Changing a nanobody against a bacterial monooxygenase

A phenylalanine sat on a helix of the target, a bacterial antibiotic biosynthesis monooxygenase, with an alanine beside it and an arginine one turn away. The next helical stretch mixed nonpolar and charged side chains before leading into a strand.

The target sequence was: MIYGVVSVRVKAGKLREFLELFKSNAITVRQEKGCIQYIPVVDIDVSLPIQALDKNVVTILETWESLAALRDHFATPHMAAYFKKEKDLIEGVSLKMLQEA

The starting nanobody (VHH) was: QVQLVESGGGLVQAGGSLRLSCAASGRTYYILTMGWFRQAPGKEREFVAAIGLFGVGTYYADSVKGRFTISRDNAKNTVYLQMNSLKPEDTAVYYCAAQVSLLLTSDEEEYDYWGQGTQVTVSS

The predicted pose of the binder on its target:
Amino acid sequence: MIYGVVSVRVKAGKLREFLELFKSNAITVRQEKGCIQYIPVVDIDVSLPIQALDKNVVTILETWESLAALRDHFATPHMAAYFKKEKDLIEGVSLKMLQEA
Amino acid sequence: QVQLVESGGGLVQAGGSLRLSCAASGRTYYILTMGWFRQAPGKEREFVAAIGLFGVGTYYADSVKGRFTISRDNAKNTVYLQMNSLKPEDTAVYYCAAQVSLLLTSDEEEYDYWGQGTQVTVSS
């Protein structure tokens, strides 16, 4: 199992457009062999003192069966097209690829 | 948004070696594949080698296979081309190229970013 946590900093005023683009592509991504989870999430304020909140960050939660499945995902035409459209909507991306400890 | 800067070119005798470097800067998080192309005087630009992230491997033109090795330092966003057993036919301007897809291809139209080039001259 490969787990991904991707933090996407979205340009001011572009959040709805980004989520529409992401969700449209996510339909195709979820059909990929070895995709277990692929979902955009946003912060929810539960009033914990240690909680960090960032209204302009969308977090992507990903789960892949294997490293091979993840590599195949990055080689798909729909991801190449997605990245070219995404670049105009975001300010930055932070990526963590993780395995169970 | 992405800048590619080549270095390491120069003059070398046939049979010699050179190591080219290409440093990527700017918004490099989209860069999944990097490669090298070359253009000799009076010829079309041709593919040399490519390397992808995530261990997808390398791809070489037949004319350089076994003599050239492409490698990558992800921490530095830098790709290298180790060129051994150089021949006069390897004389060219070498261009670094990068793409936003993890596709190992010789099709230059798939590469989104290009460097200015570095001259390699192999004398007899």

Residues were numbered sequentially along each chain, not by an antibody scheme. At each step a script changed the working design, the best binder so far. All structures and shifts in binding came from computation, and none from experiment. The starting nanobody could not be placed reliably on the target.

The first step paired F54->D in the binder's CDR2 loop with S101->F in CDR3, and the variant ranked lower. It removed one aromatic ring and added another, but with no dependable pose before or after, contacts could not explain the result.

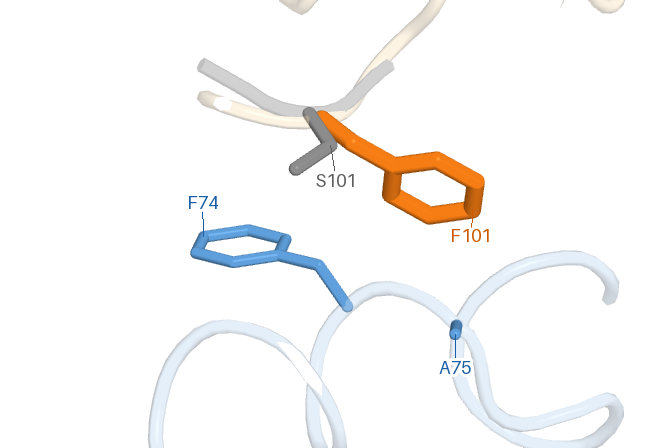
S101->F near target F74 and A75, with the old binder laid onto the new pose, the old side chain gray, the new one orange and target residues blue. Here and below, any dashes link polar atoms that lie close in one sampled model; the text follows the consensus of the predictions, so the two can differ.

G55->D in CDR2 left predicted affinity about the same. An acid in place of the flexible glycine did not settle the binding mode, and the change was not kept.

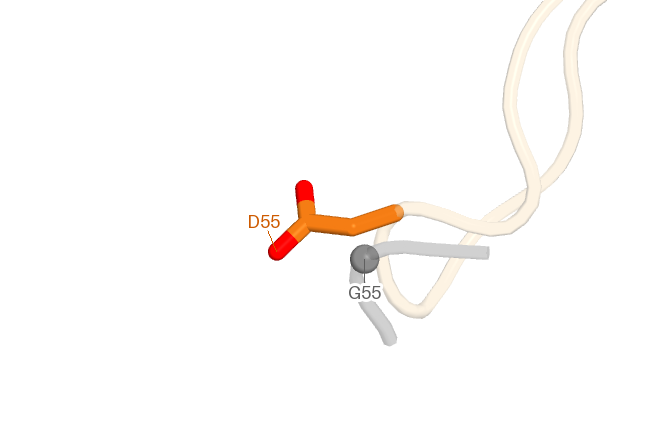
G55->D, with no target residue close enough to draw.

Combining G55->D with V100->F in CDR3 also ranked level with the start. The placement stayed uncertain despite the larger nonpolar side chain, and the starting sequence remained the working design.

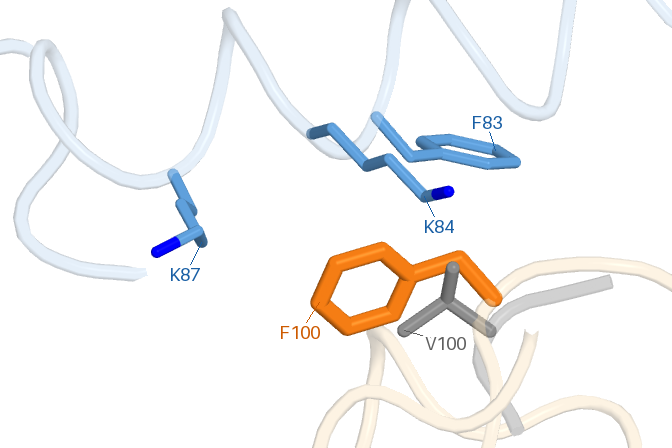
V100->F near target F83, K84 and K87.

Y30->R in CDR1 was predicted to bind worse. An aromatic ring gave way to a positive charge, but neither model was firm enough to show why that cost anything.

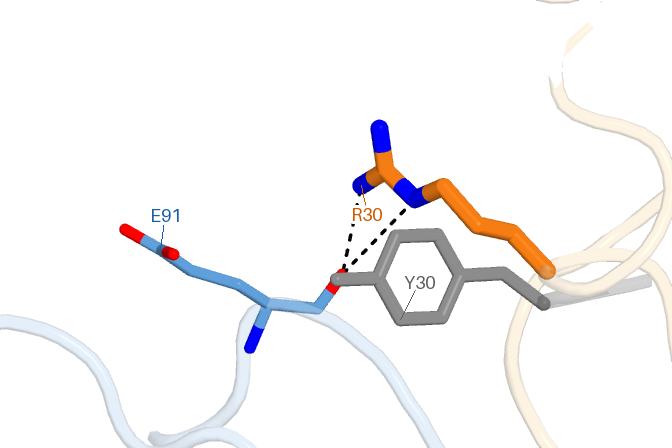
Y30->R near target E91, with the old binder laid onto the new pose.

Y29->I in CDR1, together with G55->P, was inferior by the score. One change removed a ring and the other restricted the backbone; with the pose still unresolved, neither could be singled out.

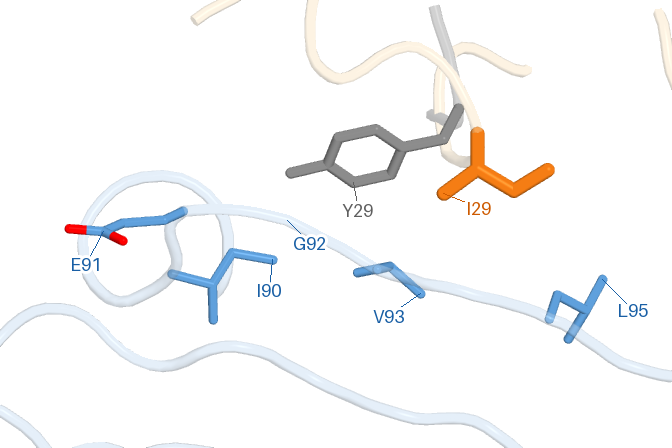
Y29->I beside target I90, E91, G92, V93 and L95.

L103->K in CDR3 ranked higher and became the working design. The nanobody now had a well-defined pose, although the lysine itself made no consistent target contact. Replacing a greasy side chain with a charged one may have favored this arrangement indirectly, but the contacts did not show how.

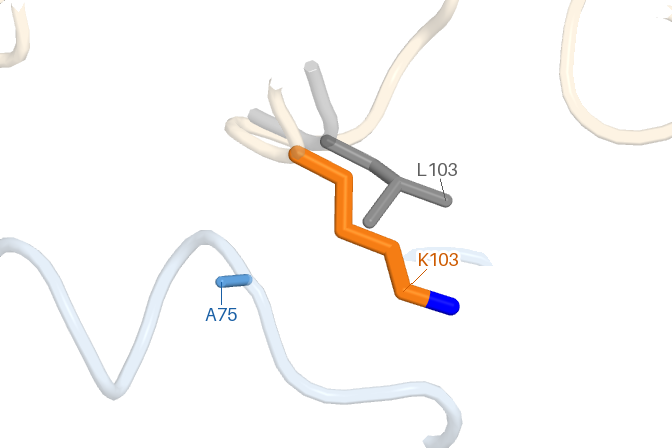
L103->K near target A75.

With F54->A and V56->F in CDR2, the modelled interaction got much weaker. Binder F54 had rested against the helical phenylalanine, target F74, and made a backbone hydrogen bond to target R71, which binder V56 also touched. The variant lost its defined pose. A ring two positions along apparently could not replace the original, though the two changes were not separated.

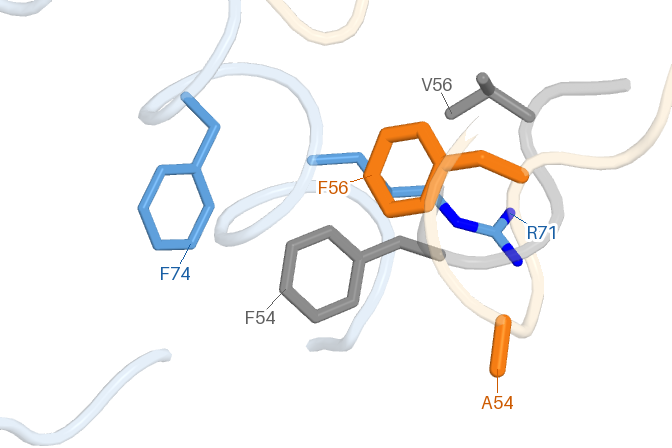
V56->F and F54->A near target R71 and F74.

Y30->R, tried again in the design carrying K103, was predicted to bind better and was kept. The tyrosine had lain against target F83, E86 and K87, with a hydrogen bond to E86. The arginine formed a salt bridge with that glutamate while contacting target F83 and V93, so it seemed to suit both the charge and its nonpolar surroundings. The same change had ranked lower earlier, which suggested that its value depended on an established pose.

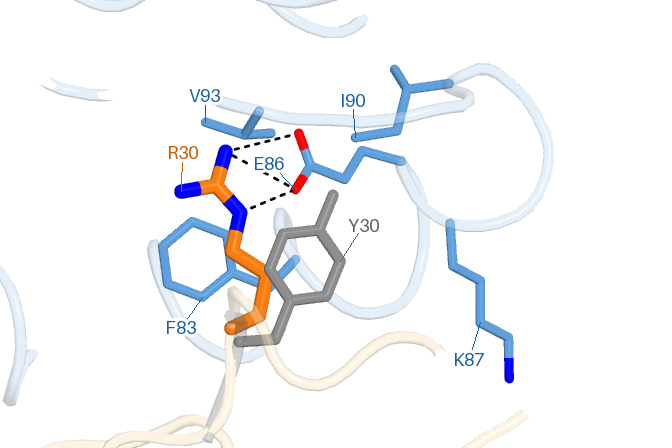
Y30->R among target F83, E86, K87, I90 and V93.

After Y29->L, predicted affinity was far lower. The tyrosine had covered target I90, G92 and V93, and with leucine no reliable placement remained. Glycine leaves a strand's backbone exposed, and a flat ring probably fitted that surface better than a branched side chain.

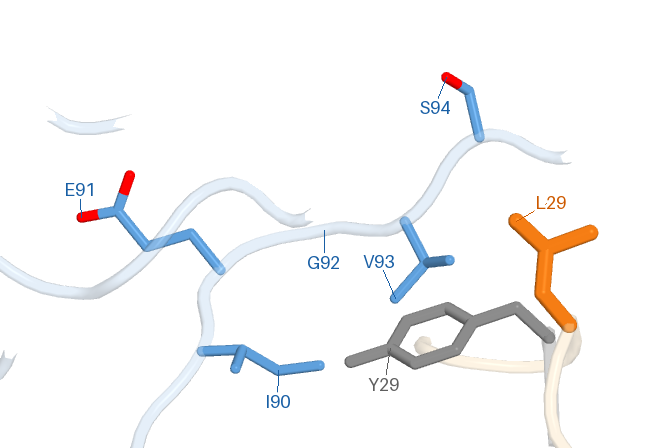
Y29->L along target I90, E91, G92, V93 and S94.

V56->A with V100->F was superior by the score, and both were carried forward. Binder V100 had touched target A80, F83 and K84; the phenylalanine kept the latter two, which offered an aromatic neighbor and the hydrocarbon stem of a lysine. The alanine gave up the valine's contact with target R71, while binder F54 gained packing against target L67, L70 and R71. The smaller residue may have let F54 settle closer, but either change could have supplied the gain.

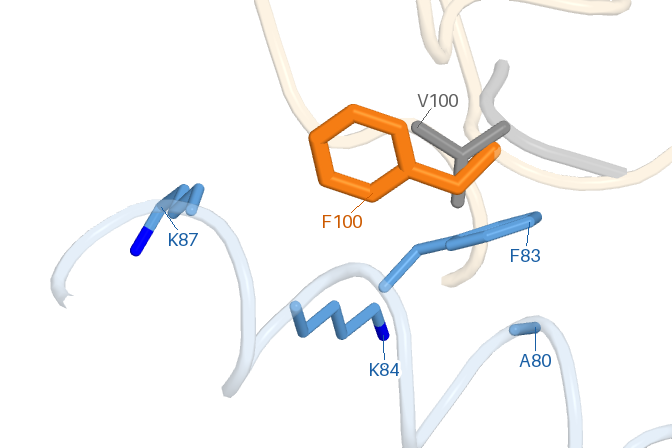
V100->F near target A80, F83, K84 and K87.

R30->F with L102->Y in CDR3 ranked far lower. Binder L102 had nestled against target R71, F74 and A75, its backbone hydrogen-bonded to that of F74. The variant had no dependable pose. Losing the salt bridge to target E86, crowding the leucine's site, or both could have been responsible.

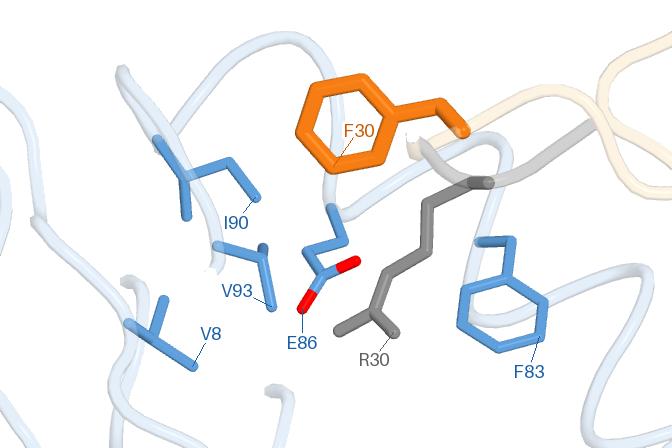
R30->F among target V8, F83, E86, I90 and V93.

R30->K was predicted to bind much worse. Lysine preserved the charge, yet the placement became uncertain. Charge alone therefore seemed insufficient: arginine's longer reach and flat guanidinium group may have been needed to pair with target E86 while lying against target F83 and V93.

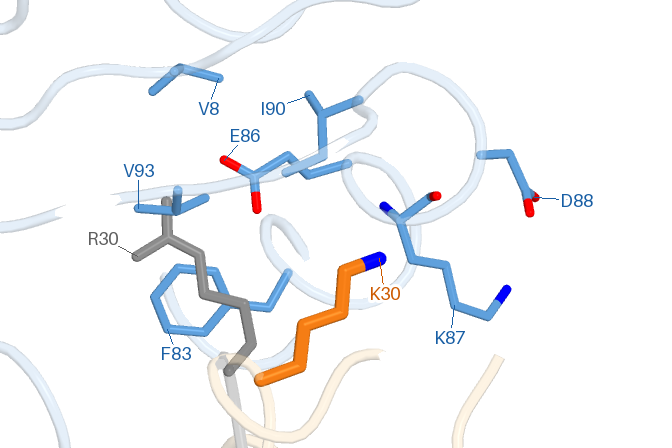
R30->K, laid onto the earlier design's pose, near target residues including F83, E86 and V93.

L102->D made the modelled interaction much weaker. The aspartate retained the backbone hydrogen bond and contact with target F74, but lost target R71 and A75, and binder F54 came away from target L67 and L70. A short, charged side chain appeared to be a poor substitute for nonpolar packing, even with an arginine nearby.

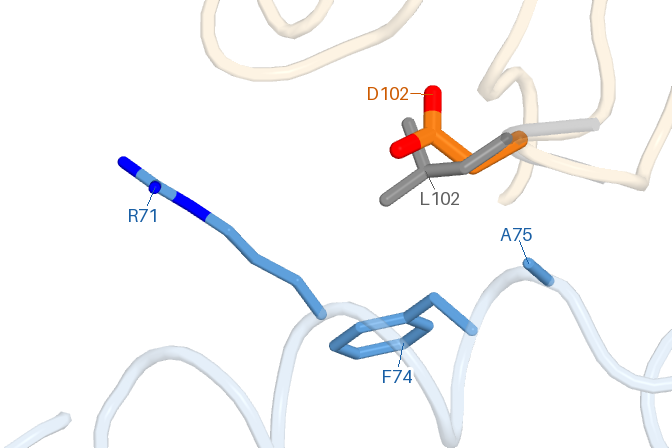
L102->D beside target R71, F74 and A75.

T33->S in CDR1 with G55->D gave higher predicted affinity, and both entered the working design. Neither threonine nor serine held a lasting target contact, and the aspartate only grazed target R71, where glycine had made no regular contact. Attraction between opposite charges was plausible, but so slight a contact did not establish the cause or which change mattered.

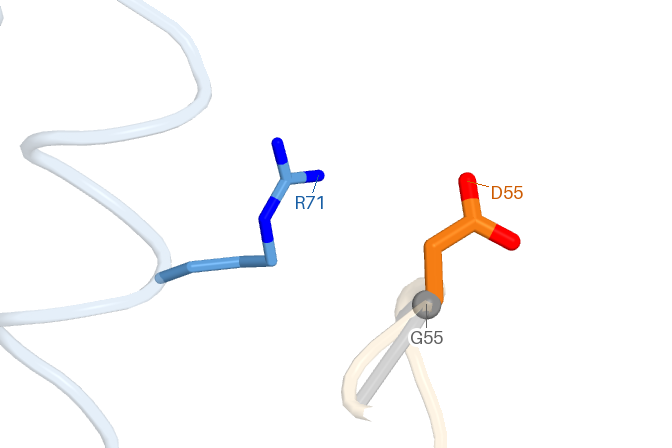
G55->D near target R71.

F54->K with S101->A was far inferior by the score. Binder F54 had occupied a patch formed by target L67, L70, R71 and F74, whereas binder S101 only brushed target F74, A75 and A80. The defined pose disappeared. Placing a positive charge among nonpolar groups and beside an arginine was the likelier cause, although it was not tested alone.

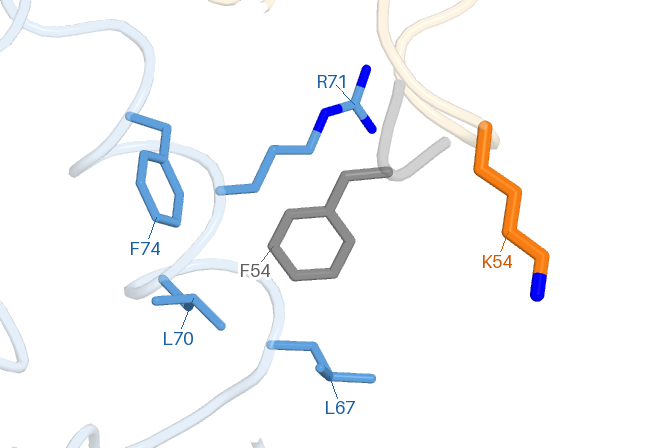
F54->K among target L67, L70, R71 and F74.

R30->S with F100->L ranked much lower. The leucine still met target F83 and K84, as the ring had. The serine kept target F83 but lost both V93 and the salt bridge to E86. This pointed toward the missing arginine without excluding a cost from the leucine.

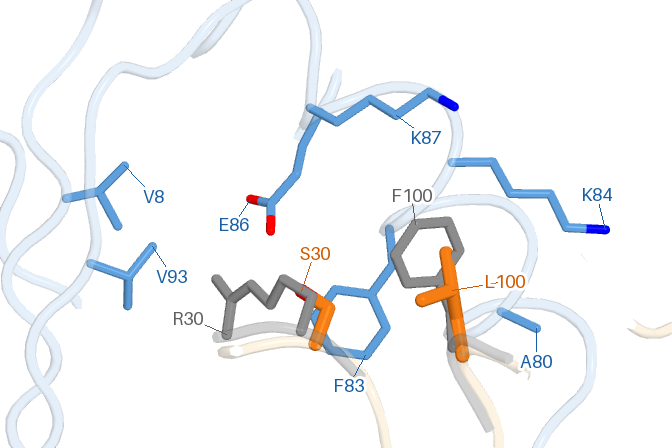
F100->L and R30->S near target residues including F83, K84, E86 and V93.

L102->E was predicted to bind worse. The glutamate kept the backbone hydrogen bond and packing with target F74 and A75, but lost target R71. New contacts from binder D55 to target R71 and binder F100 to target K87 did not compensate. The penalty was smaller than with aspartate, perhaps because the extra methylene preserved more of leucine's packing.

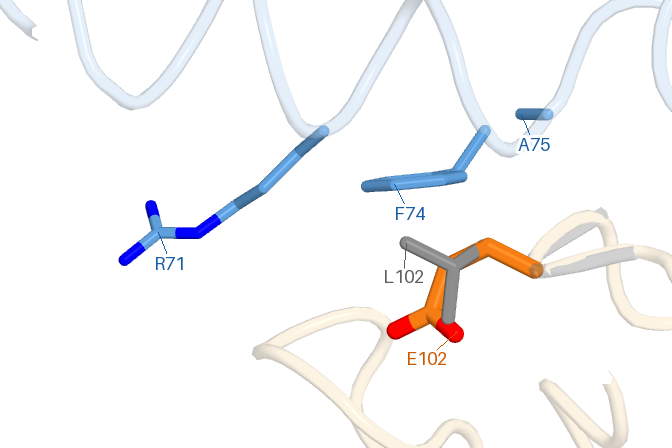
L102->E beside target R71, F74 and A75.

With K103->S, predicted affinity was lower. The lysine by now rested against target A75, as did the serine, and binder L32 gained a contact with target F83. These contacts did not account for the decline.

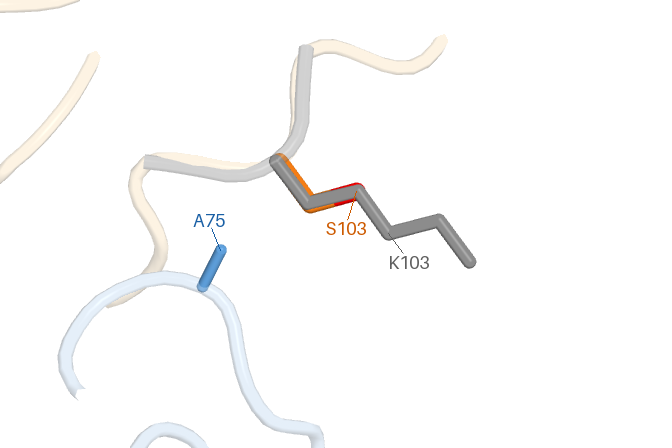
K103->S near target A75.

R27->F with R30->N, both in CDR1, ranked far lower. Binder R27 had hydrogen-bonded to the backbone of target I90 while sitting near the like charge of target K11; the phenylalanine simply leaned on I90. The asparagine kept target F83, lost V93 and reduced the salt bridge with E86 to a hydrogen bond. Binder L32 also reached target F83, but the lost interactions seemed to outweigh this and any relief of repulsion.

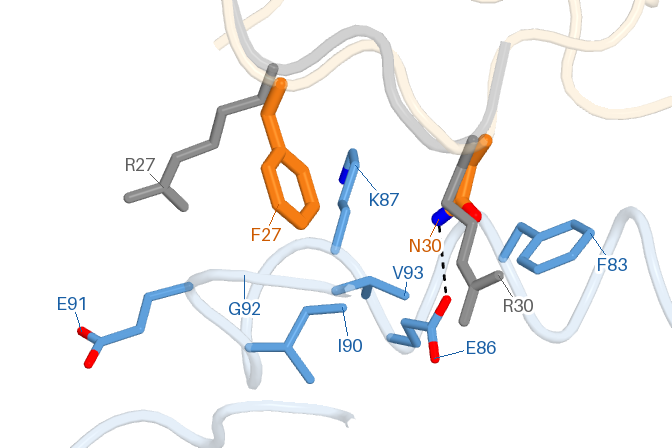
R27->F and R30->N near target residues including F83, E86, I90 and V93.

The best design overall carried Y30->R, T33->S, G55->D, V56->A, V100->F and L103->K. It ranked far above the start and had a confidently predicted interface.

Its sequence was: QVQLVESGGGLVQAGGSLRLSCAASGRTYRILSMGWFRQAPGKEREFVAAIGLFDAGTYYADSVKGRFTISRDNAKNTVYLQMNSLKPEDTAVYYCAAQFSLKLTSDEEEYDYWGQGTQVTVSS

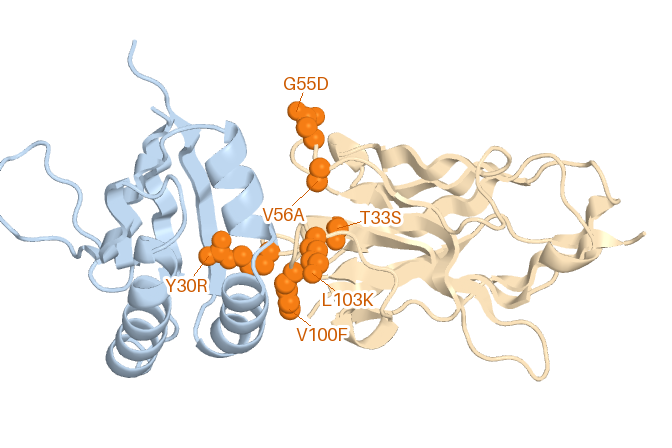
The whole final complex, with the target pale blue, the binder pale orange and side chains that differ from the start as orange spheres.

The predictions favored a binder that covered two target phenylalanines and paired with the charges beside them. Around target F74, this meant an aromatic ring at binder position 54 and a leucine at 102 with its backbone hydrogen bond, supported by binder L32. Around target F83, it meant arginine at binder position 30, bridging to target E86, and a nonpolar side chain at 100, phenylalanine in the best design, with binder D112 pairing with target K84. Toward the strand, binder Y29 supplied a flat ring and binder R27 a hydrogen bond to the target backbone. Lysine was preferred to leucine or serine at binder position 103, for unclear reasons.

On the binder, the predictions argued against acids at 102, branched aliphatic residues at 29 and loss of the ring at 54, though that loss was only tried alongside other changes. Once arginine was established at 30, every variant that replaced it was predicted to bind much worse, even the one that kept its charge.